Biochemist: What surface of the target does the binder cover?

Structural biologist: The target is a BrnT family toxin from an unclassified Sphingobium. The binder, a nanobody, covers several strands, a neighbouring loop and the chain's N-terminus. All structures and binding outcomes here come from computation, not measurement.

Biochemist: Here are the sequences, numbered sequentially rather than by an antibody scheme.

Target: MRIEYDPSKRQKTLDARGLDFESIVMMFDRFHLIRTDERKDYGEVRYIMLGLLDERPVICVWTPRGDAIRVISMRIADDDEREIYWRELDRSR

Starting nanobody: DVQLVESGGGLVQPGGSLRLSCAASESIKRFPAMAWYRQGPGEQRELVAVIFSNGVTLYADSVKGRFTISRDNAKNMVYLLMSNLRPEDTAVYYCNRNARDPWGQGTQVTVSS

Co-folded model of the target and the binder:
């Protein structure tokens, strides 16, 4: 799976948050929630994923581009999002 | 909860082809993504392919160019067409969304000379 991103934004996110955009591939292997991002008309389909990295819930926004995923942003989930992650994981069991 | 039932596995020779089917108990058109995973002997379950609601598909590097995921929303079916099979593709194949429990029983694919 090929990953694309703005290299400057990837580096800033890695430095500031310890999150590497390349790690999105690992999020697909653990429990995750995905929905389309319908907050705005972006001119493209964007997805919001709430998943797990290093045992911490993470929000990742991304869009398909050809045979690749373009990662737009990645951040640690906030308290409400973290609660949703663990609750939905419990319900999935 | 949606139930997913895998079928279509079997024993094939290297270079052979199989089509796996995943029947869903509910409409799948509202799900943003559907996926196939596989688990080989003594291995962790790994992602094989994803199909998104907009029709975009993504593949693990190990199967790219050989496997094709597709979905039929009218029939609530997801398919995995496997071509040019190799012994390394031997695994139990699972259909799932979001890597969530419970997993189905899967369908065994065995590629053996």
């Amino acid at each position: 799976m090929r990953i694309e991103y703005d290299p400057s934004k990837r580096q800033k996110t890695l430095d500031a948050r310890g999150l590497d955009f390349e790690s999105i591939v690992m999020m697909f292997d653990r429990f995750h929630l995905i929905r389309t991002d319908e907050r705005k008309d972006y001119g493209e389909v964007r997805y919001i994923m709430l998943g797990l990295l290093d045992e911490r819930p993470v929000i990742c926004v991304w869009t398909p581009r050809g045979d690749a995923i373009r990662v737009i942003s990645m951040r640690i989930a906030d308290d409400d999002e973290r609660e949703i992650y663990w609750r939905e994981l419990d319900r999935s069991r | 909860d949606v139930q997913l039932v895998e079928s279509g596995g079997g024993l094939v020779q290297p270079g052979g082809s199989l089509r796996l089917s995943c029947a869903a108990s509910e409409s799948i058109k509202r799900f943003p993504a559907m996926a196939w995973y596989r688990q080989g002997p003594g291995e962790q379950r790994e992602l094989v392919a994803v199909i998104f609601s907009n029709g975009v598909t993504l593949y693990a590097d190990s199967v790219k160019g050989r496997f094709t995921i597709s979905r039929d929303n009218a029939k609530n079916m997801v398919y995995l067409l496997m071509s040019n099979l190799r012994p390394e593709d031997t695994a139990v194949y699972y259909c799932n969304r979001n890597a969530r429990d419970p997993w189905g029983q899967g369908t065994q694919v065995t590629v053996s000379s």

The starting nanobody is our first reference. What do D101->R and P102->V in its CDR3 do?

Structural biologist: They are predicted to impair binding severely. The original residues only graze the target's C-terminal end, yet the variant cannot be placed reliably, so contacts don't explain the loss.

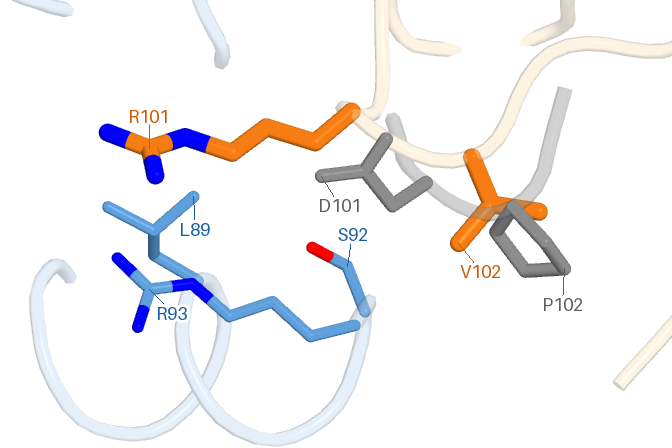
D101->R and P102->V near target S92 and R93, with old side chains gray, new ones orange and target residues blue. Throughout, dashed lines are the polar contacts of just the one model drawn; the discussion ignores those that don't recur across predictions.

Biochemist: What about F52->L in CDR2?

Structural biologist: Computed binding goes up. Leucine keeps phenylalanine's contacts with target Y47 and W62 and adds P64, perhaps because a smaller, flexible side chain fits better between the rings. This design becomes the reference.

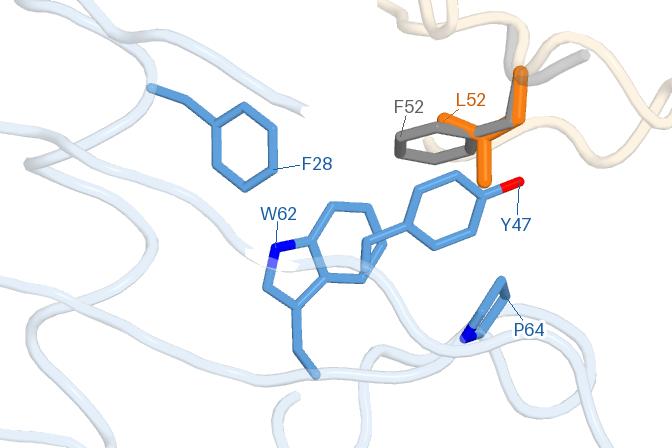
F52->L with target F28, Y47, W62 and P64.

Biochemist: And P32->S in CDR1 with A99->S in CDR3?

Structural biologist: Predicted affinity is much lower. Binder S32 still rests on target I34 and adds a hydrogen bond to its backbone. S99 keeps alanine's contact with target R30 and bonds to the D29 and F31 backbones. These extra bonds leave the drop unexplained.

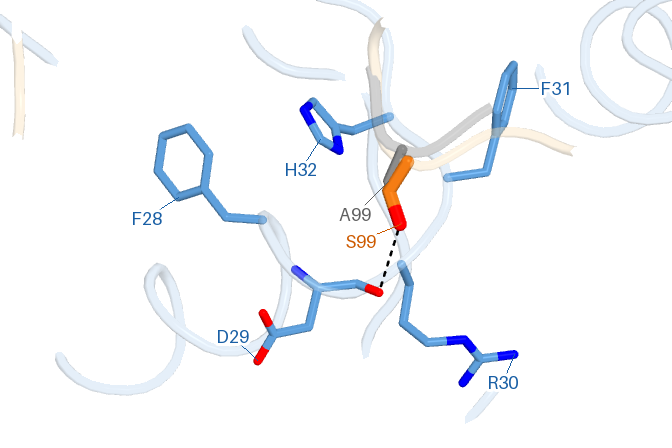
A99->S beside target F28 through H32.

Biochemist: How do P32->D and A33->T fare?

Structural biologist: The pair is predicted to improve binding. Binder D32 trades proline's packing on target I34 for a hydrogen bond to its backbone. T33 lies against target H32, whereas alanine only brushed I34. Other contacts rearrange too, and neither swap can take sole credit. Both enter the reference.

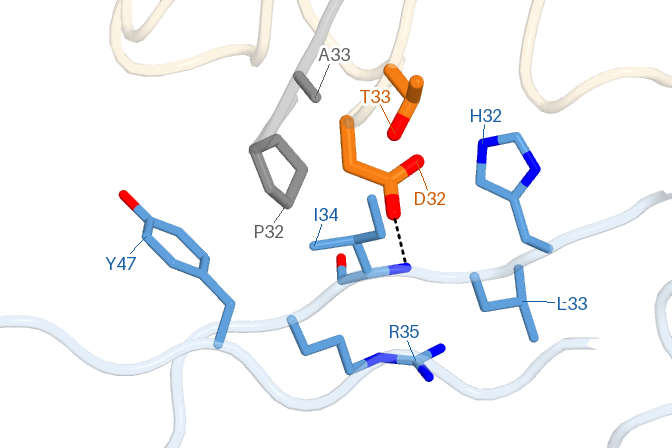
P32->D and A33->T with target H32, I34 and Y47.

Biochemist: What does D101->W do?

Structural biologist: Computed binding goes down. The aspartate has no stable partner here, and tryptophan merely skims target S92 and R93. Binder L58 loses target F28 and R100 loses its bond to the E88 backbone, so the bulk may unsettle the interface for little return.

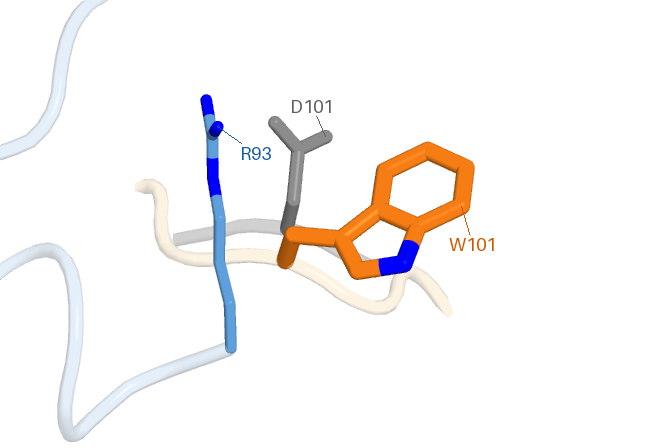
D101->W beside target R93.

Biochemist: And D32->Y?

Structural biologist: Predicted affinity is lower. Tyrosine gives up the hydrogen bond to the target's I34 backbone and leans on that residue alone, apparently too little compensation.

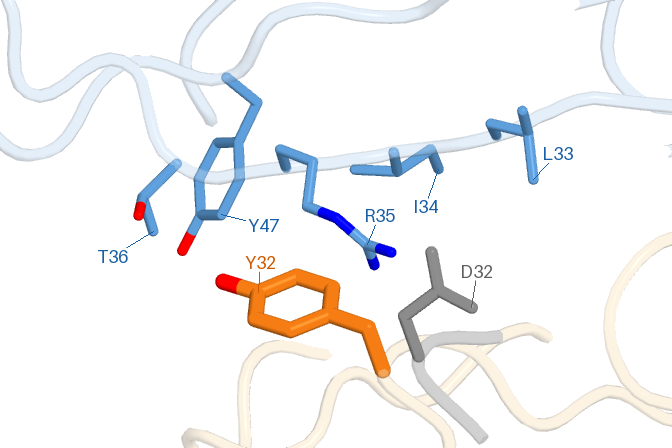
D32->Y with target I34, R35 and Y47.

Biochemist: What happens with N98->R in CDR3?

Structural biologist: Computed binding falls sharply. The asparagine touches target F31 and bonds to the H32 backbone through both main chain and side chain. Arginine instead reaches the target's V25 backbone and forms a salt bridge with D29. The binder shifts, losing its bonds to I34 and Y47, which probably outweighs the new charge pair.

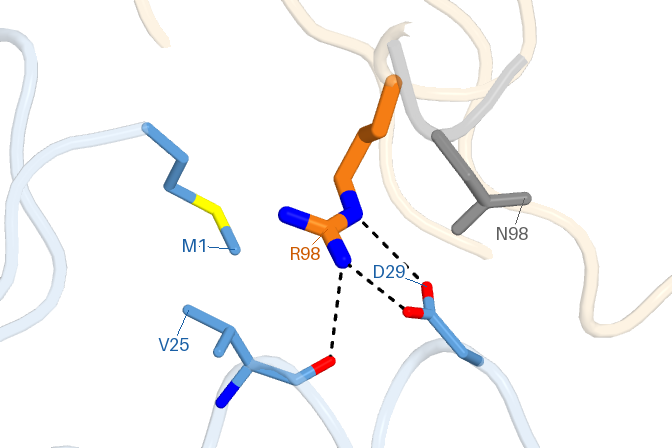
N98->R with target M1, V25 and D29, the old binder overlaid on the new pose.

Biochemist: And N98->F?

Structural biologist: That swap is predicted to impair binding greatly. The binder docks differently, with the ring against target F28, I34, Y47 and W62. These greasy contacts seem a poor substitute for the pairing with target H32.

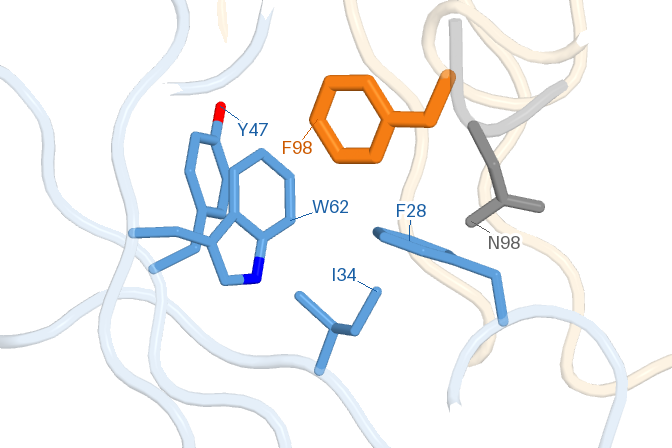
N98->F with target F28, I34, Y47 and W62, the old binder overlaid on the new pose.

Biochemist: What about A99->W?

Structural biologist: Predicted affinity is far lower. Alanine sits against target R30, while the tryptophan design has no trustworthy placement. There may be no room for so large a ring.

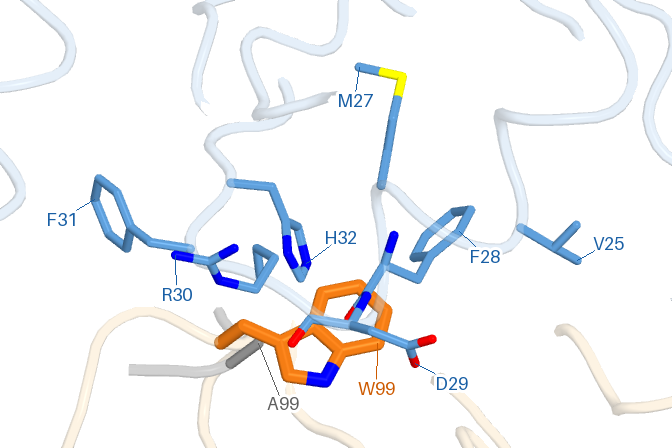
A99->W near target F28 through H32, the variant overlaid on the reference pose.

Biochemist: How does N98->D do?

Structural biologist: Computed binding goes down steeply. Aspartate keeps the main-chain pairing with target H32, but the side-chain bond to that backbone goes, as do the F31 contact and binder D32's bond to I34. Replacing a neutral hydrogen-bond donor with a negative charge may be the cost.

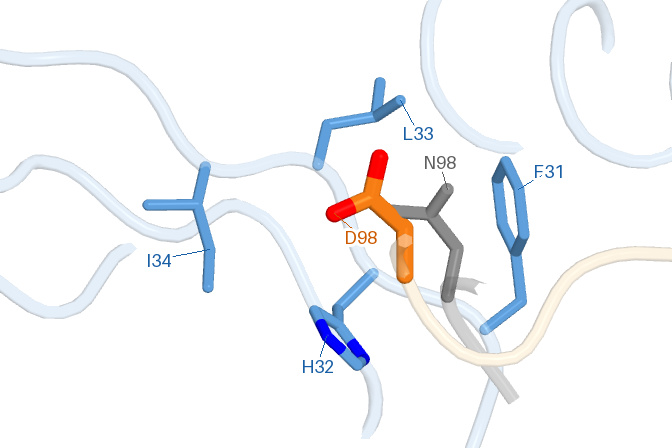
N98->D with target F31, H32 and I34.

Biochemist: And N54->G in CDR2?

Structural biologist: Predicted affinity is essentially unchanged. Asparagine's hydrogen bond to target Y47 disappears, while binder L52 gains contact with W62. The bond seems dispensable or offset, and the reference keeps N54.

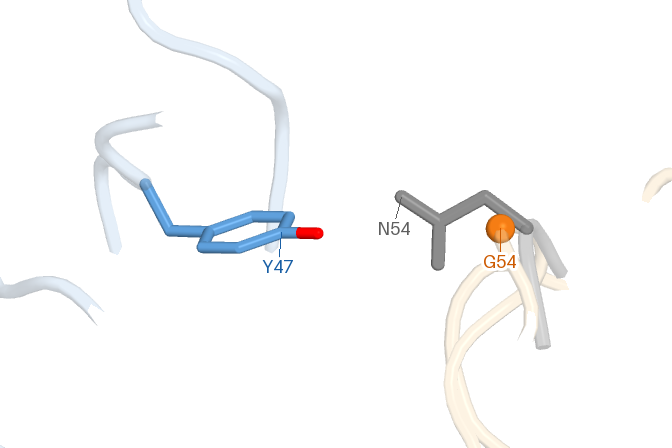
N54->G beside target Y47.

Biochemist: What about D32->T with L52->N?

Structural biologist: Together they are predicted to impair binding badly. No dependable pose remains to show what replaces the bond to target I34 or the packing on Y47. Polar asparagine may suit the aromatic patch poorly, but the swaps aren't separated.

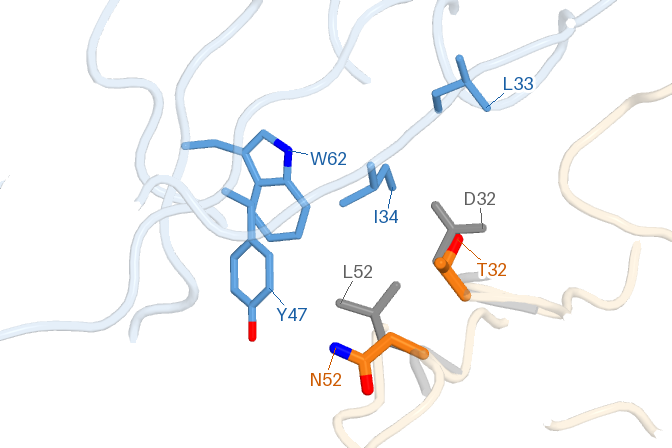
D32->T and L52->N with target I34, Y47 and W62, the variant overlaid on the reference pose.

Biochemist: And D32->I?

Structural biologist: Predicted affinity is higher. Isoleucine gives up the backbone hydrogen bond but nestles against target I34, R35 and Y47, and binder L52 regains W62. A branched hydrophobic side chain seems to fill this spot more fully than tyrosine does. This is the new reference.

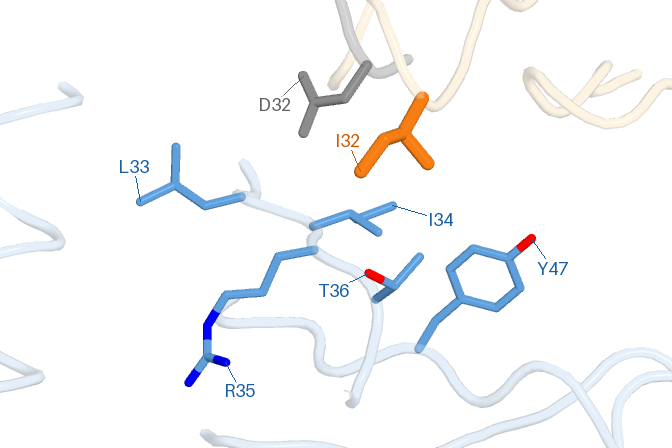
D32->I with target I34, R35 and Y47.

Biochemist: What does L52->F do in this setting?

Structural biologist: Computed binding drops a long way. Both side chains touch target Y47 and W62, so the partners don't explain it, though the result agrees with the earlier preference for leucine.

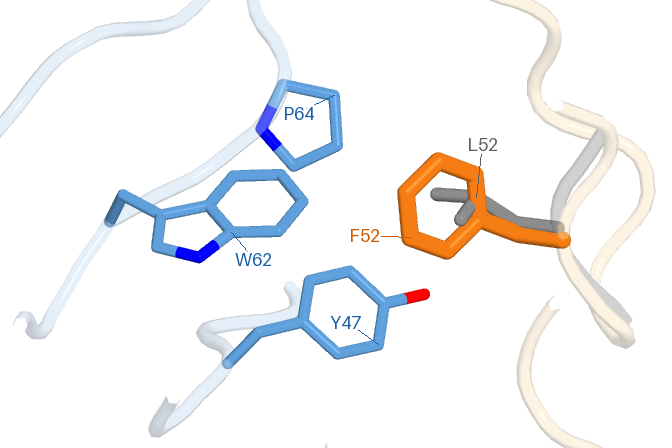
L52->F with target Y47, W62 and P64.

Biochemist: And N54->I with A99->E?

Structural biologist: Predicted affinity is much lower. The reference contacts with target Y47 and R30 give way to an uncertain pose. Since glycine is tolerated at binder position 54, losing that hydrogen bond is an unlikely cause, but either new side chain could misfit.

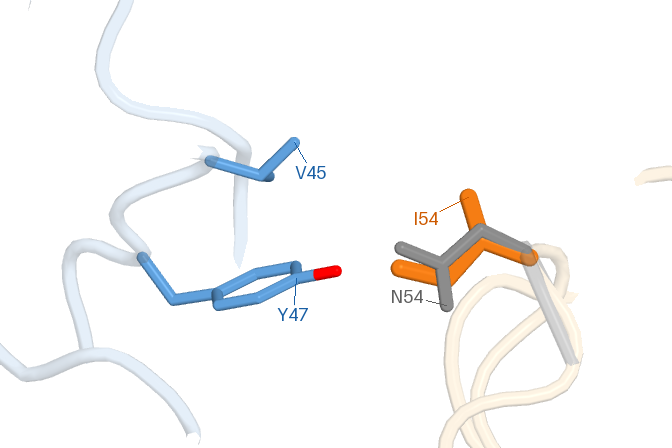
N54->I with target V45 and Y47, the variant overlaid on the reference pose.

Biochemist: How about I32->S with N98->S?

Structural biologist: Computed binding goes down heavily. Binder S32 hardly reaches target I34 and loses R35 and Y47, while S98 preserves the main-chain pairing with H32. The lost packing is a plausible cause, though neither swap is isolated.

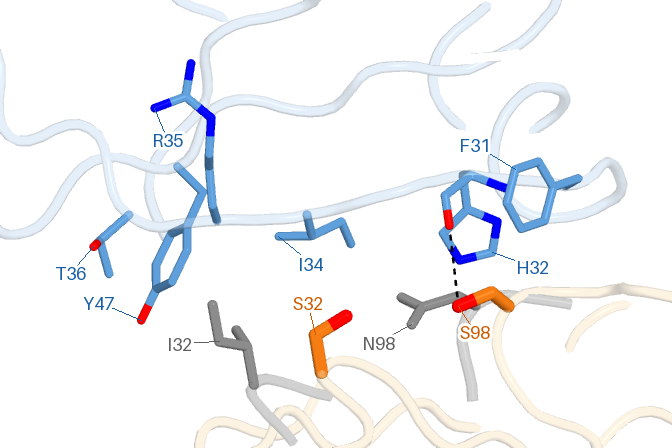
I32->S and N98->S with target H32, I34, R35 and Y47.

Biochemist: And L58->K in CDR2 with A99->Y?

Structural biologist: They are predicted to impair binding markedly. Lysine abandons leucine's hydrophobic partners, target W62 and I69, for M1, the V25 backbone and a salt bridge with D29. Tyrosine still touches R30, as alanine does. The binder shifts and its Y37 and L47 lose target F28, though either swap could be responsible.

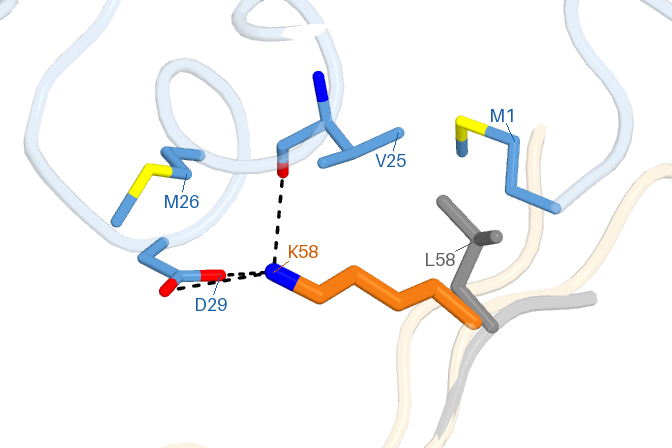
L58->K with target M1, V25 and D29, the old binder overlaid on the new pose.

Biochemist: Which design is best overall?

Structural biologist: The one carrying P32->I, A33->T and F52->L. Its interface is modelled with confidence, and its predicted affinity is far higher than at the start.

Final nanobody: DVQLVESGGGLVQPGGSLRLSCAASESIKRFITMAWYRQGPGEQRELVAVILSNGVTLYADSVKGRFTISRDNAKNMVYLLMSNLRPEDTAVYYCNRNARDPWGQGTQVTVSS

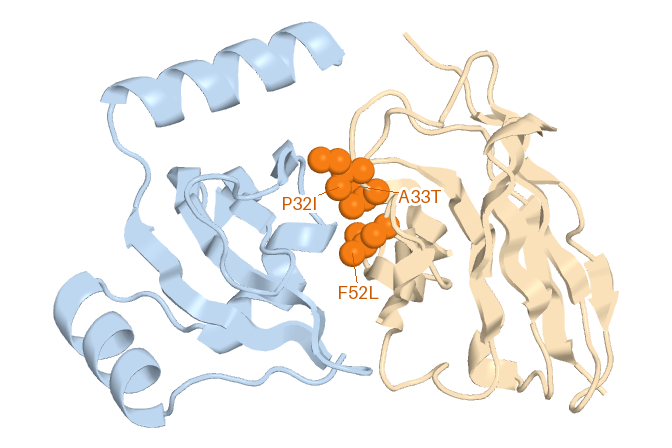
The final complex, with the target pale blue, the binder pale orange and changed side chains as orange spheres.

Biochemist: So what does this target want from a binder?

Structural biologist: The predictions favor branched hydrophobic side chains against its strands: isoleucine at binder position 32 on target I34, R35 and Y47, and leucine at 52 on Y47 and W62. Binder L58 extends that patch to I69. T33 is carried along, its own contribution unknown.

They also favor keeping binder N98, paired with the backbone of target H32, and small A99 against R30. Every design changing either loses heavily in computed binding, although only tryptophan is tried alone at 99. Framework Y37 and L47 hold target F28, and binder K64 and D101 form salt bridges with target D67 and R93, while N54's hydrogen bond looks optional.

The predictions argue against aromatic rings at binder positions 32, 52, 98, 99 and 101, a charge at 98, and new salt bridges to target D29 that come with a displaced binder.